# Shaping a nanobody against a DUF3783 protein

The target was a DUF3783 domain-containing protein from Oscillospiraceae, and its sequence here may represent a single domain.

Target sequence: MKAHIAAAAPRAYHYGVKQADRQGLERVLEQLNISAKVIAPGQITQRVDRLDEPAPQGPFSGPAQSLLLLDGVDGELLQTLLAALKKEGVQVDYKAVVTPHNRQWTVLELLEELKRERQAIREAQKS

The binder was a nanobody (VHH) of 124 residues, numbered sequentially rather than by an antibody scheme.

Starting sequence: QVQLQESGGGLVQAGGSLRLSCAASGRISSRYSIGWFRQAPGKEREFVATVRLGTGLIVYADFVKGRFTLSRDNAKNMVYLQMNSLKPEDTAVYYCGAKPGLWVSLEAEDFLYWGQGTQVTVSS

The predicted pose of the binder on its target:
Amino acid sequence: MKAHIAAAAPRAYHYGVKQADRQGLERVLEQLNISAKVIAPGQITQRVDRLDEPAPQGPFSGPAQSLLLLDGVDGELLQTLLAALKKEGVQVDYKAVVTPHNRQWTVLELLEELKRERQAIREAQKS
Amino acid sequence: QVQLQESGGGLVQAGGSLRLSCAASGRISSRYSIGWFRQAPGKEREFVATVRLGTGLIVYADFVKGRFTLSRDNAKNMVYLQMNSLKPEDTAVYYCGAKPGLWVSLEAEDFLYWGQGTQVTVSS
């Protein structure tokens, strides 16, 4: 089956989204038929391509920054999602798409790279 | 360092077409996104379309409504914006921008490199 919005079964993983934003995020994802899964703190060292595996139990903590990670989302759905999150006022620190390259990274490695990139952009803009 | 050069702007009657080109040079890689933004007098730069070079993922602004098509020639590091069914509201300076990084953003403030811009004027 090959459809522009249904063929890859769009999926979203989210980590560390603050309580004030969680309900709005989940509402938007549901409205757009994007299946969602929480990345638990114990999964921060798991690879992106293994996030559907069960999370380890226990009280874990991880980085404070929030992440929305999108898999199987085409350009039209991505634009619609970003517009809806903005309209709802949902705050997430980093949004990224799953790629063949980054699916082999751990969630922690991905967050660290996203933070490095933001810092570099902000530093360049202060020149 | 990335350098961007736009071309293809001009004057066209409403309903007409133009094709904008963006030549990218320098240290560009598959991790960059290249996109088109536009700016009308007195307004902020507005997102039009973008492509992520490594994956080919293309995103369009809602107002495009199928009138504009973004394409690329990877061998020449060229990105094209085919604009059809042009309206006077499309009158603006069009800028090619490049954004490094893994994160998804359609905001002009997250793009690091810019061309000089090319004027598109659509008469009624």
């Amino acid at each position: 089956m090959k459809a522009h919005i249904a063929a890859a079964a769009p999926r979203a993983y989210h980590y560390g989204v603050k309580q004030a934003d969680r309900q709005g995020l989940e509402r938007v994802l549901e409205q757009l038929n994007i299946s969602a899964k929480v990345i638990a703190p114990g999964q921060i060292t798991q690879r992106v391509d293994r996030l559907d595996e069960p999370a380890p139990q226990g009280p874990f903590s991880g980085p404070a920054q929030s992440l929305l990670l999108l898999d199987g989302v085409d350009g039209e759905l991505l634009q619609t999602l970003l517009a809806a999150l903005k309209k709802e006022g949902v705050q997430v620190d980093y949004k990224a798409v799953v790629t063949p390259h980054n699916r082999q990274w751990t969630v922690l490695e991905l967050l660290e790279e996203l933070k490095r990139e933001r810092q570099a952009i902000r530093e360049a803009q202060k020149s | 360092q990335v350098q961007l050069q736009e071309s293809g702007g001009g004057l066209v009657q409403a309903g007409g077409s133009l094709r904008l080109s963006c030549a990218a040079s320098g240290r560009i890689s598959s991790r960059y996104s290249i996109g088109w933004f536009r700016q009308a007098p007195g307004k902020e730069r507005e997102f039009v379309a973008t492509v992520r070079l490594g994956t080919g993922l293309i995103v369009y602004a809602d107002f495009v409504k199928g009138r504009f098509t973004l394409s690329r020639d990877n061998a020449k590091n060229m990105v094209y914006l085919q604009m059809n069914s042009l309206k006077p509201e499309d009158t603006a300076v069009y800028y090619c921008g490049a954004k490094p990084g893994l994160w998804v953003s359609l905001e002009a403030e997250d793009f690091l490199y810019w061309g000089q811009g090319t004027q598109v004027t659509v008469s009624s």

The site on the target combined a short strand, Y94 to V97, with neighbouring helices and loops. It offered nonpolar side chains such as L78, L82, L114 and I121, among charged ones such as K86, E113 and E117. The starting nanobody reached it mainly through CDR3, the third of its binding loops.

All structures and binding effects described here were computed, and none was measured. Each variant was made from, and compared with, the best design up to that point, called the parent.

## 1. L112→W

In CDR3, L112 rested against A124 on a target helix. With tryptophan in its place, predicted binding was greatly reduced. No reliable complex emerged, so the new contacts were unknown, but the large indole ring may have lacked room beside the helix.

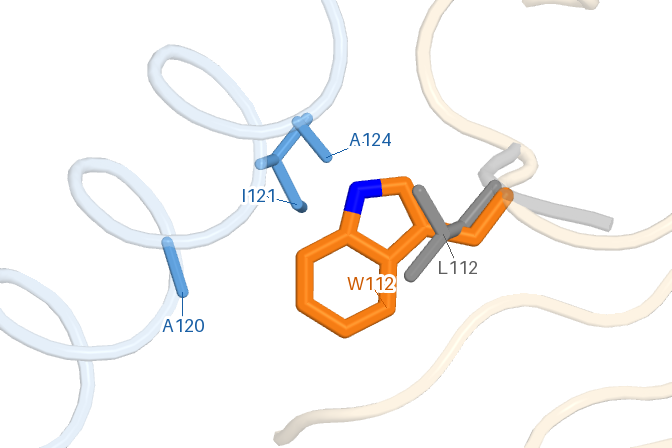
L112→W near target A120, I121 and A124, with the old side chain gray, the new one orange and target residues blue. Throughout, dashed lines are the polar contacts of just the one model drawn; only those that persist from model to model count as bonds in the text.

## 2. R31→K/L102→I/E109→D

R31 in CDR1 formed salt bridges with target E113 and E117. In CDR3, L102 touched target W105 and E113 and had a backbone hydrogen bond to target E117, while E109 had one to target Q125.

This variant was expected to be a weaker binder, and its placement was uncertain. Each change kept its chemical class while altering reach or shape, which suggests that geometry mattered, although no single change could be blamed.

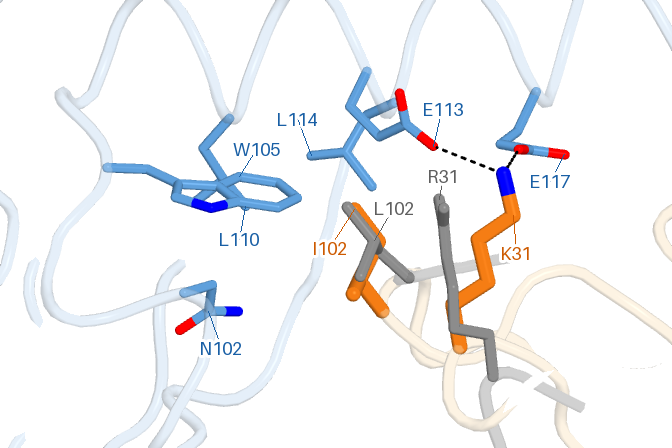
L102→I and R31→K among target residues including W105, E113 and E117.

## 3. R31→V

Here R31, the salt-bridge partner of target E113 and E117, was changed alone. Predicted binding fell sharply, and the nanobody could not be placed with confidence. Short, uncharged valine cannot pair with a glutamate, so the starting design probably depended on that attraction.

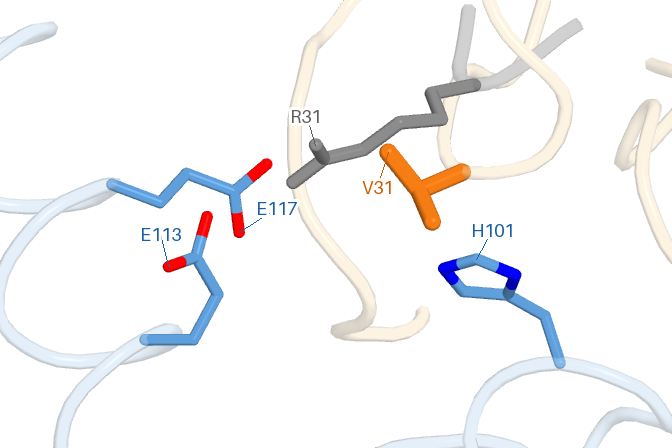
R31→V with target H101, E113 and E117.

## 4. L57→A/E107→P/E109→Q

L57 in CDR2 lay against target D74. In CDR3, E107 formed a salt bridge with target K86, and E109 made its backbone hydrogen bond to target Q125.

The result was expected to be a much weaker binder, with no dependable pose. Alanine offers less contact surface, and proline both removes a charge and restricts the backbone, but the effects of the three changes could not be separated.

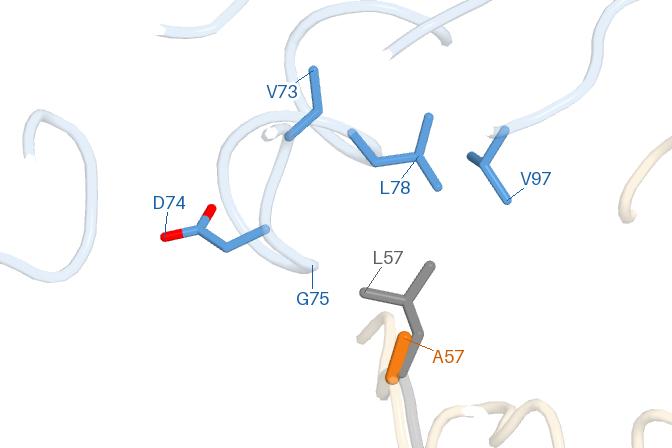
L57→A near target D74, G75 and L78, with the variant laid onto the parent's pose.

## 5. G101→K

G101 in CDR3 only grazed target E117. Lysine at this position reduced predicted binding.

K101 made a backbone hydrogen bond to target E117, but no salt bridge. Binder P100, L106 and L112 gained contacts with target E117, Q79 and I121, respectively, while binder W103 lost target L114. Replacing flexible glycine may have shifted the loop at a cost that the added contacts did not repay.

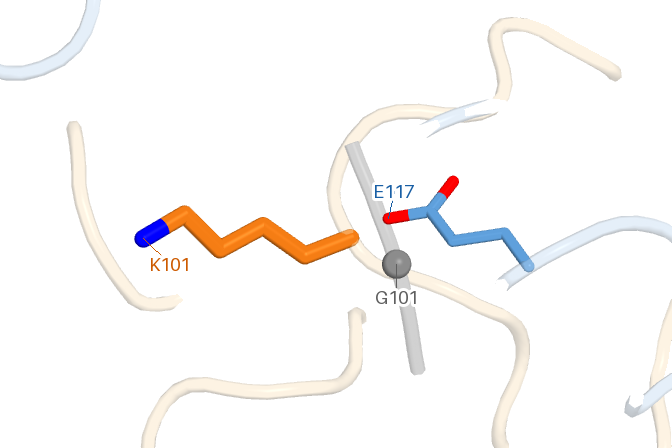
G101→K beside target E117.

## 6. W103→I

The ring of W103 in CDR3 lay against L114, R118 and I121 along a target helix. Isoleucine improved predicted binding, and this variant became the parent.

I103 kept target L114 and R118, gave up I121, and gained both packing and a backbone hydrogen bond with target E117. The smaller hydrophobic side chain may have let the loop settle closer to the helix.

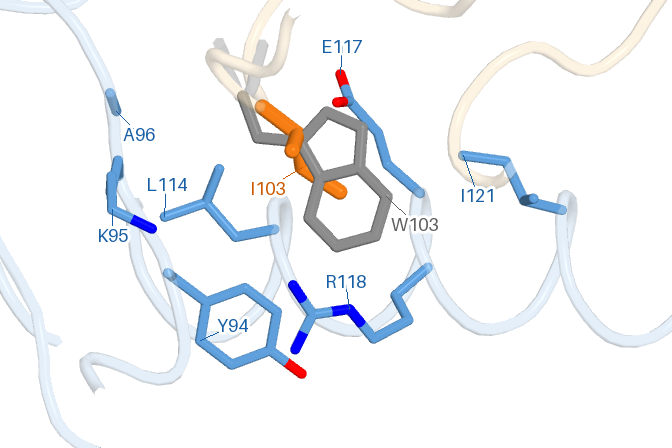
W103→I among target residues including L114, E117, R118 and I121.

## 7. E109→R

This change reversed the charge of E109, the CDR3 residue hydrogen-bonded to target Q125. Predicted binding was essentially unchanged, and the parent was kept. R109 made the same backbone hydrogen bond, suggesting that side-chain charge mattered little here.

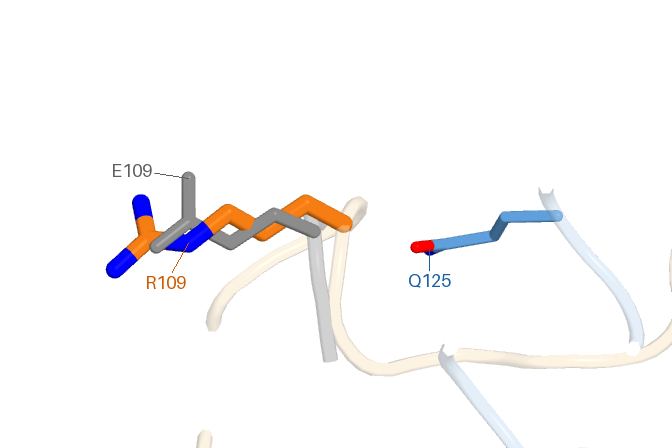
E109→R beside target Q125.

## 8. L57→H/V59→T/I103→L

In CDR2, L57 touched target D74, and V59 touched target G75 and Q79. Binder I103 met target L114, E117 and R118. Together the changes greatly reduced predicted binding.

H57 retained its contact, T59 lost target G75, and L103 added target Y94 to the existing contacts. These small differences did not explain so large a loss. Greater polarity in CDR2 or the different branching of leucine may have contributed.

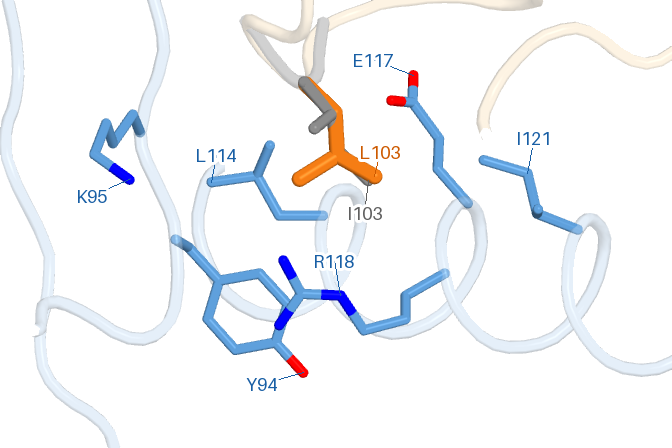
I103→L among target residues including Y94, L114, E117 and R118.

## 9. L112→F

In this parent, L112 contacted both I121 and A124 of the target. The phenylalanine variant was expected to be a far weaker binder. F112 touched the same two residues, so the contacts gave no explanation, but the result echoed tryptophan and suggested that aromatic bulk fitted poorly here.

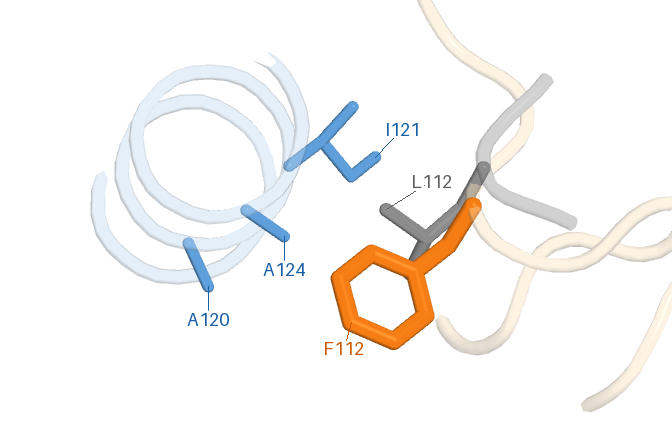
L112→F with target A120, I121 and A124.

## 10. V59→R

V59 in CDR2 sat against G75 and Q79 on a target helix. Arginine reduced predicted binding severely and left the pose unresolved. A long, charged side chain was probably hard to accommodate where compact valine had approached the helix.

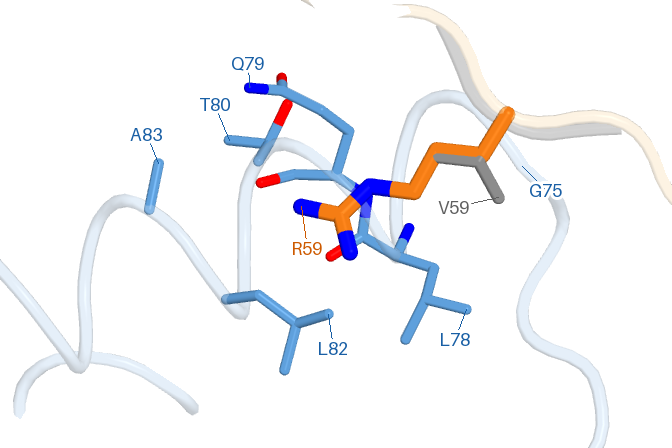
V59→R near target G75, L78, Q79 and L82, with the variant laid onto the parent's pose.

## 11. V104→F/L106→A/L112→S

V104 in CDR3 nestled against target L78, L82, K95 and A96, and its backbone was hydrogen-bonded to that of K95. Binder L106 touched target Q79 and L82, and binder L112 touched target I121 and A124.

Predicted binding was much reduced, and no trustworthy complex was obtained. Phenylalanine may have crowded the backbone pairing while alanine and serine removed nonpolar surface, but none of these changes was tested alone.

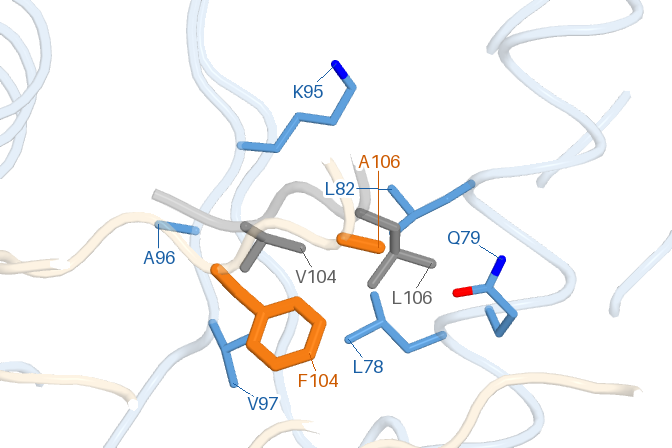
V104→F and L106→A among target residues including L78, L82 and K95.

## 12. I34→V/F111→Y/L112→A

I34 in CDR1 had no consistent contact with the target. In CDR3, F111 brushed target Q125, and L112 lay against target I121 and A124. This combination was expected to be a stronger binder, and all three changes were carried forward.

V34 still made no consistent contact, Y111 gained a backbone hydrogen bond to target Q125, and A112 kept only target I121. Binder Y113 now reached target A124, and binder V104 reached target V97. Alanine may have allowed a closer approach to the helix, but the credit belonged to the set.

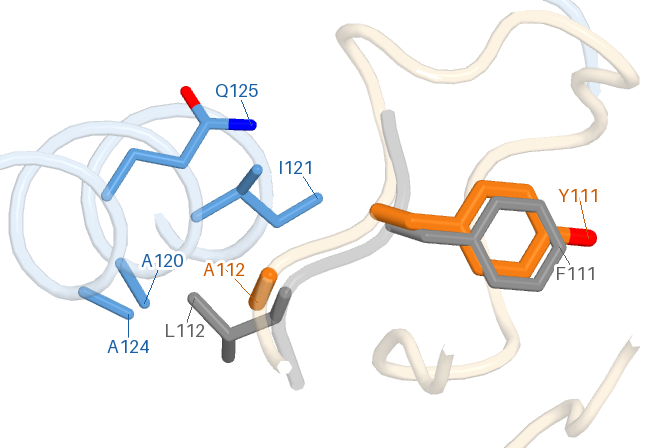
L112→A and F111→Y with target A120, I121, A124 and Q125.

## 13. D110→L

D110 in CDR3 formed a salt bridge with target R122. A large reduction in predicted binding followed its change to leucine. L110 made only glancing contact with target R118, I121 and Q125, so a useful charge pair had apparently been traded for very little packing.

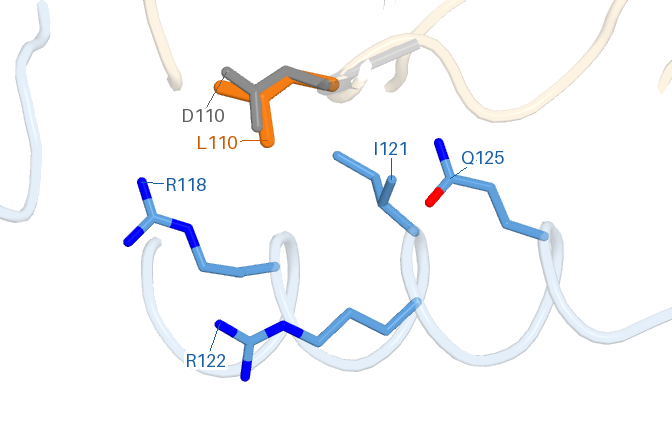
D110→L with target R118, I121, R122 and Q125.

## 14. L102→D/I103→Q/E107→I

Binder L102 touched target W105, L110, E113 and L114, and binder I103 touched target Y94, L114, E117 and R118. Binder E107 paired with target K86. Predicted binding was about unchanged, and the parent stayed.

The nanobody, however, adopted a different pose. D102 touched target W105 and E113, with backbone hydrogen bonds to E113 and E117, although its charge lay near the like charge of E113. Q103 hydrogen-bonded to target N102, touched target W105 and L114, and kept the backbone bond to E117. I107 lay on the target strand at K95, A96 and V97. New contacts may have offset the losses, so this did not show that the original pose tolerated these changes.

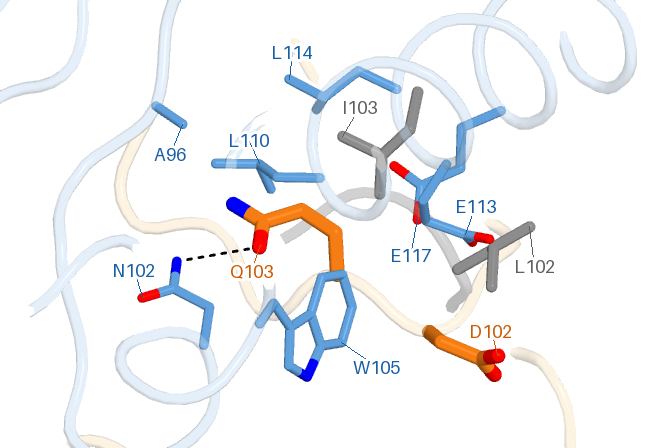
I103→Q and L102→D near target N102, W105, E113 and E117, with the parent laid onto the new pose.

## 15. L106→H

L106 in CDR3 leaned on target Q79 and L82. With histidine there, the nanobody was expected to be a weaker binder.

H106 hydrogen-bonded to target Q79 and still touched L82, while binder V59 and V104 gained target G75 and L82, respectively. The added contacts did not account for the decline; perhaps a polar ring suited target L82 less well than leucine did.

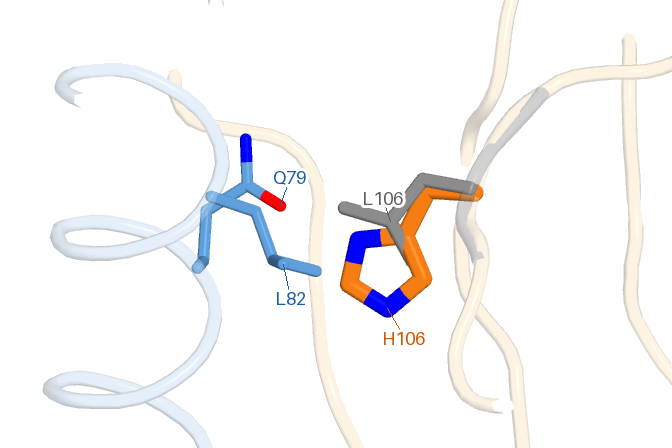
L106→H with target Q79 and L82.

## 16. A112→V

The methyl group of binder A112 met target I121. Enlarging it to valine greatly reduced predicted binding. V112 still touched target I121, but neighbouring Y113 lost target A124. Valine branches close to the backbone and may have held this part of CDR3 away from the helix.

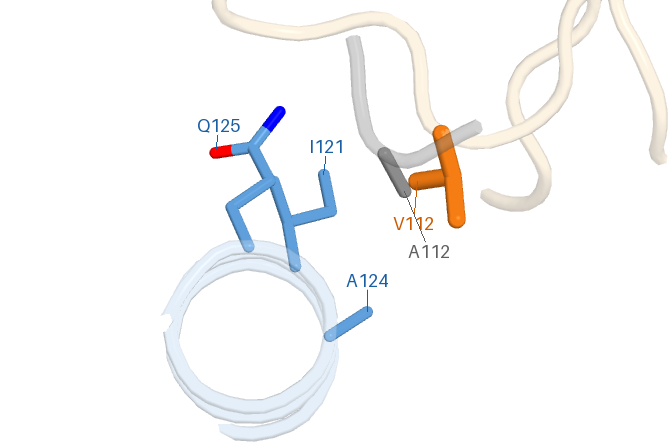
A112→V with target I121, A124 and Q125.

## 17. L106→I

Binder L106, in contact with target Q79 and L82, was replaced by its isomer. The variant was expected to be a much weaker binder.

I106 kept target L82 but lost Q79, while binder V59 gained target L78. Taken with the histidine result, this suggested that the position needed the shape of leucine as well as its nonpolar character.

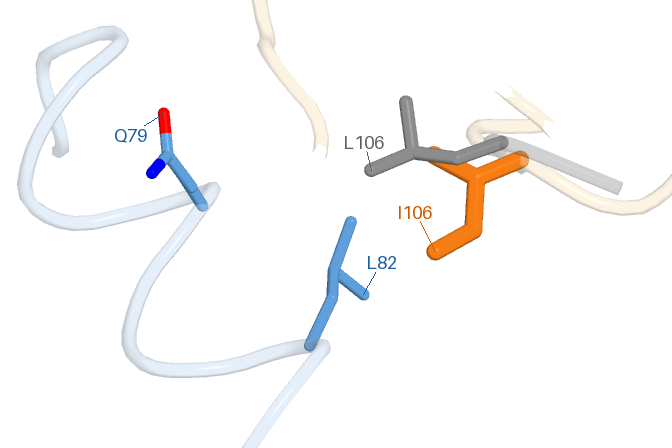
L106→I with target Q79 and L82.

## 18. R52→N

R52 in CDR2 made only marginal contact with T99 in a target loop. Asparagine greatly improved predicted binding, and the change was kept.

N52 had no persistent target contact, while binder V104 gained target L82. The contacts did not explain the size of the gain. Removing a long, charged side chain with no salt-bridge partner on the target may have eased the approach, or helped CDR3 to settle.

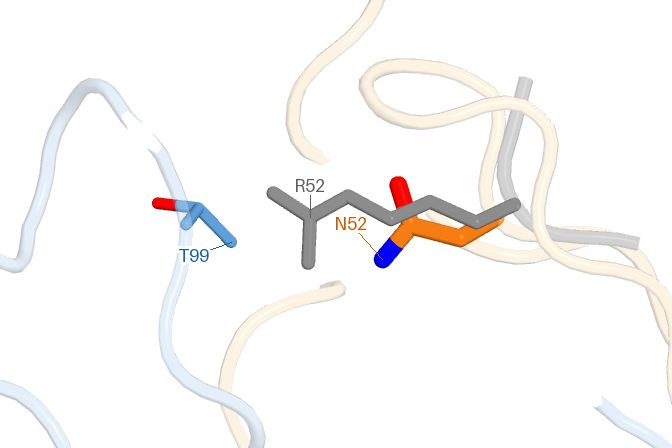
R52→N near target T99.

## The final design and what the target favored

Variant 18 was the best design overall. It carried I34→V/R52→N/W103→I/F111→Y/L112→A and was expected to be a far stronger binder than the starting nanobody, with a confidently modelled interface.

Final sequence: QVQLQESGGGLVQAGGSLRLSCAASGRISSRYSVGWFRQAPGKEREFVATVNLGTGLIVYADFVKGRFTLSRDNAKNMVYLQMNSLKPEDTAVYYCGAKPGLIVSLEAEDYAYWGQGTQVTVSS

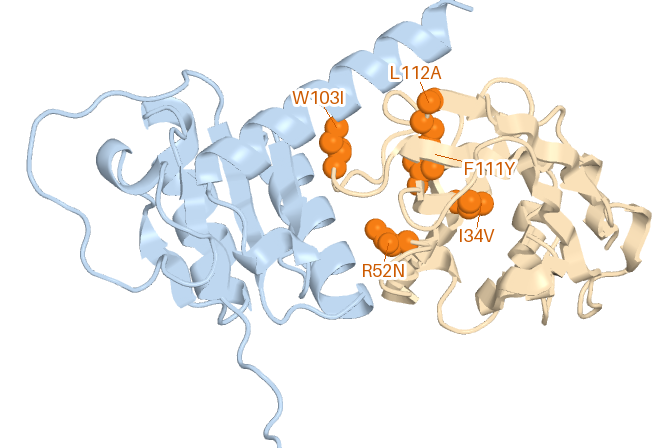
The final complex, with the target pale blue, the binder pale orange and side chains that differ from the start as orange spheres.

The predictions favored an aliphatic core in CDR3. Binder L102 and I103 covered the target helix around L114 and made backbone hydrogen bonds to target E117, with isoleucine preferred to tryptophan at 103. Binder V104 paired with the backbone of target K95 and touched target L78 and L82, while binder L106 spanned target Q79 and L82. In CDR2, T55, L57 and V59 extended the interface.

Around that core, the predictions favored charges with partners: binder D110 with target R122 and, less certainly, binder E107 with target K86. Binder R31 mattered in the starting design, although its salt bridges were absent from the final interface. Binder position 109, which bonded through the backbone, accepted either charge.

Elsewhere on the binder, the predictions favored compact residues: asparagine at 52, valine at 59 and alanine at 112, the last introduced alongside V34 and Y111. They argued against arginine at 52 or 59, lysine at 101, histidine or isoleucine at 106, leucine at 110, and valine or an aromatic ring at 112.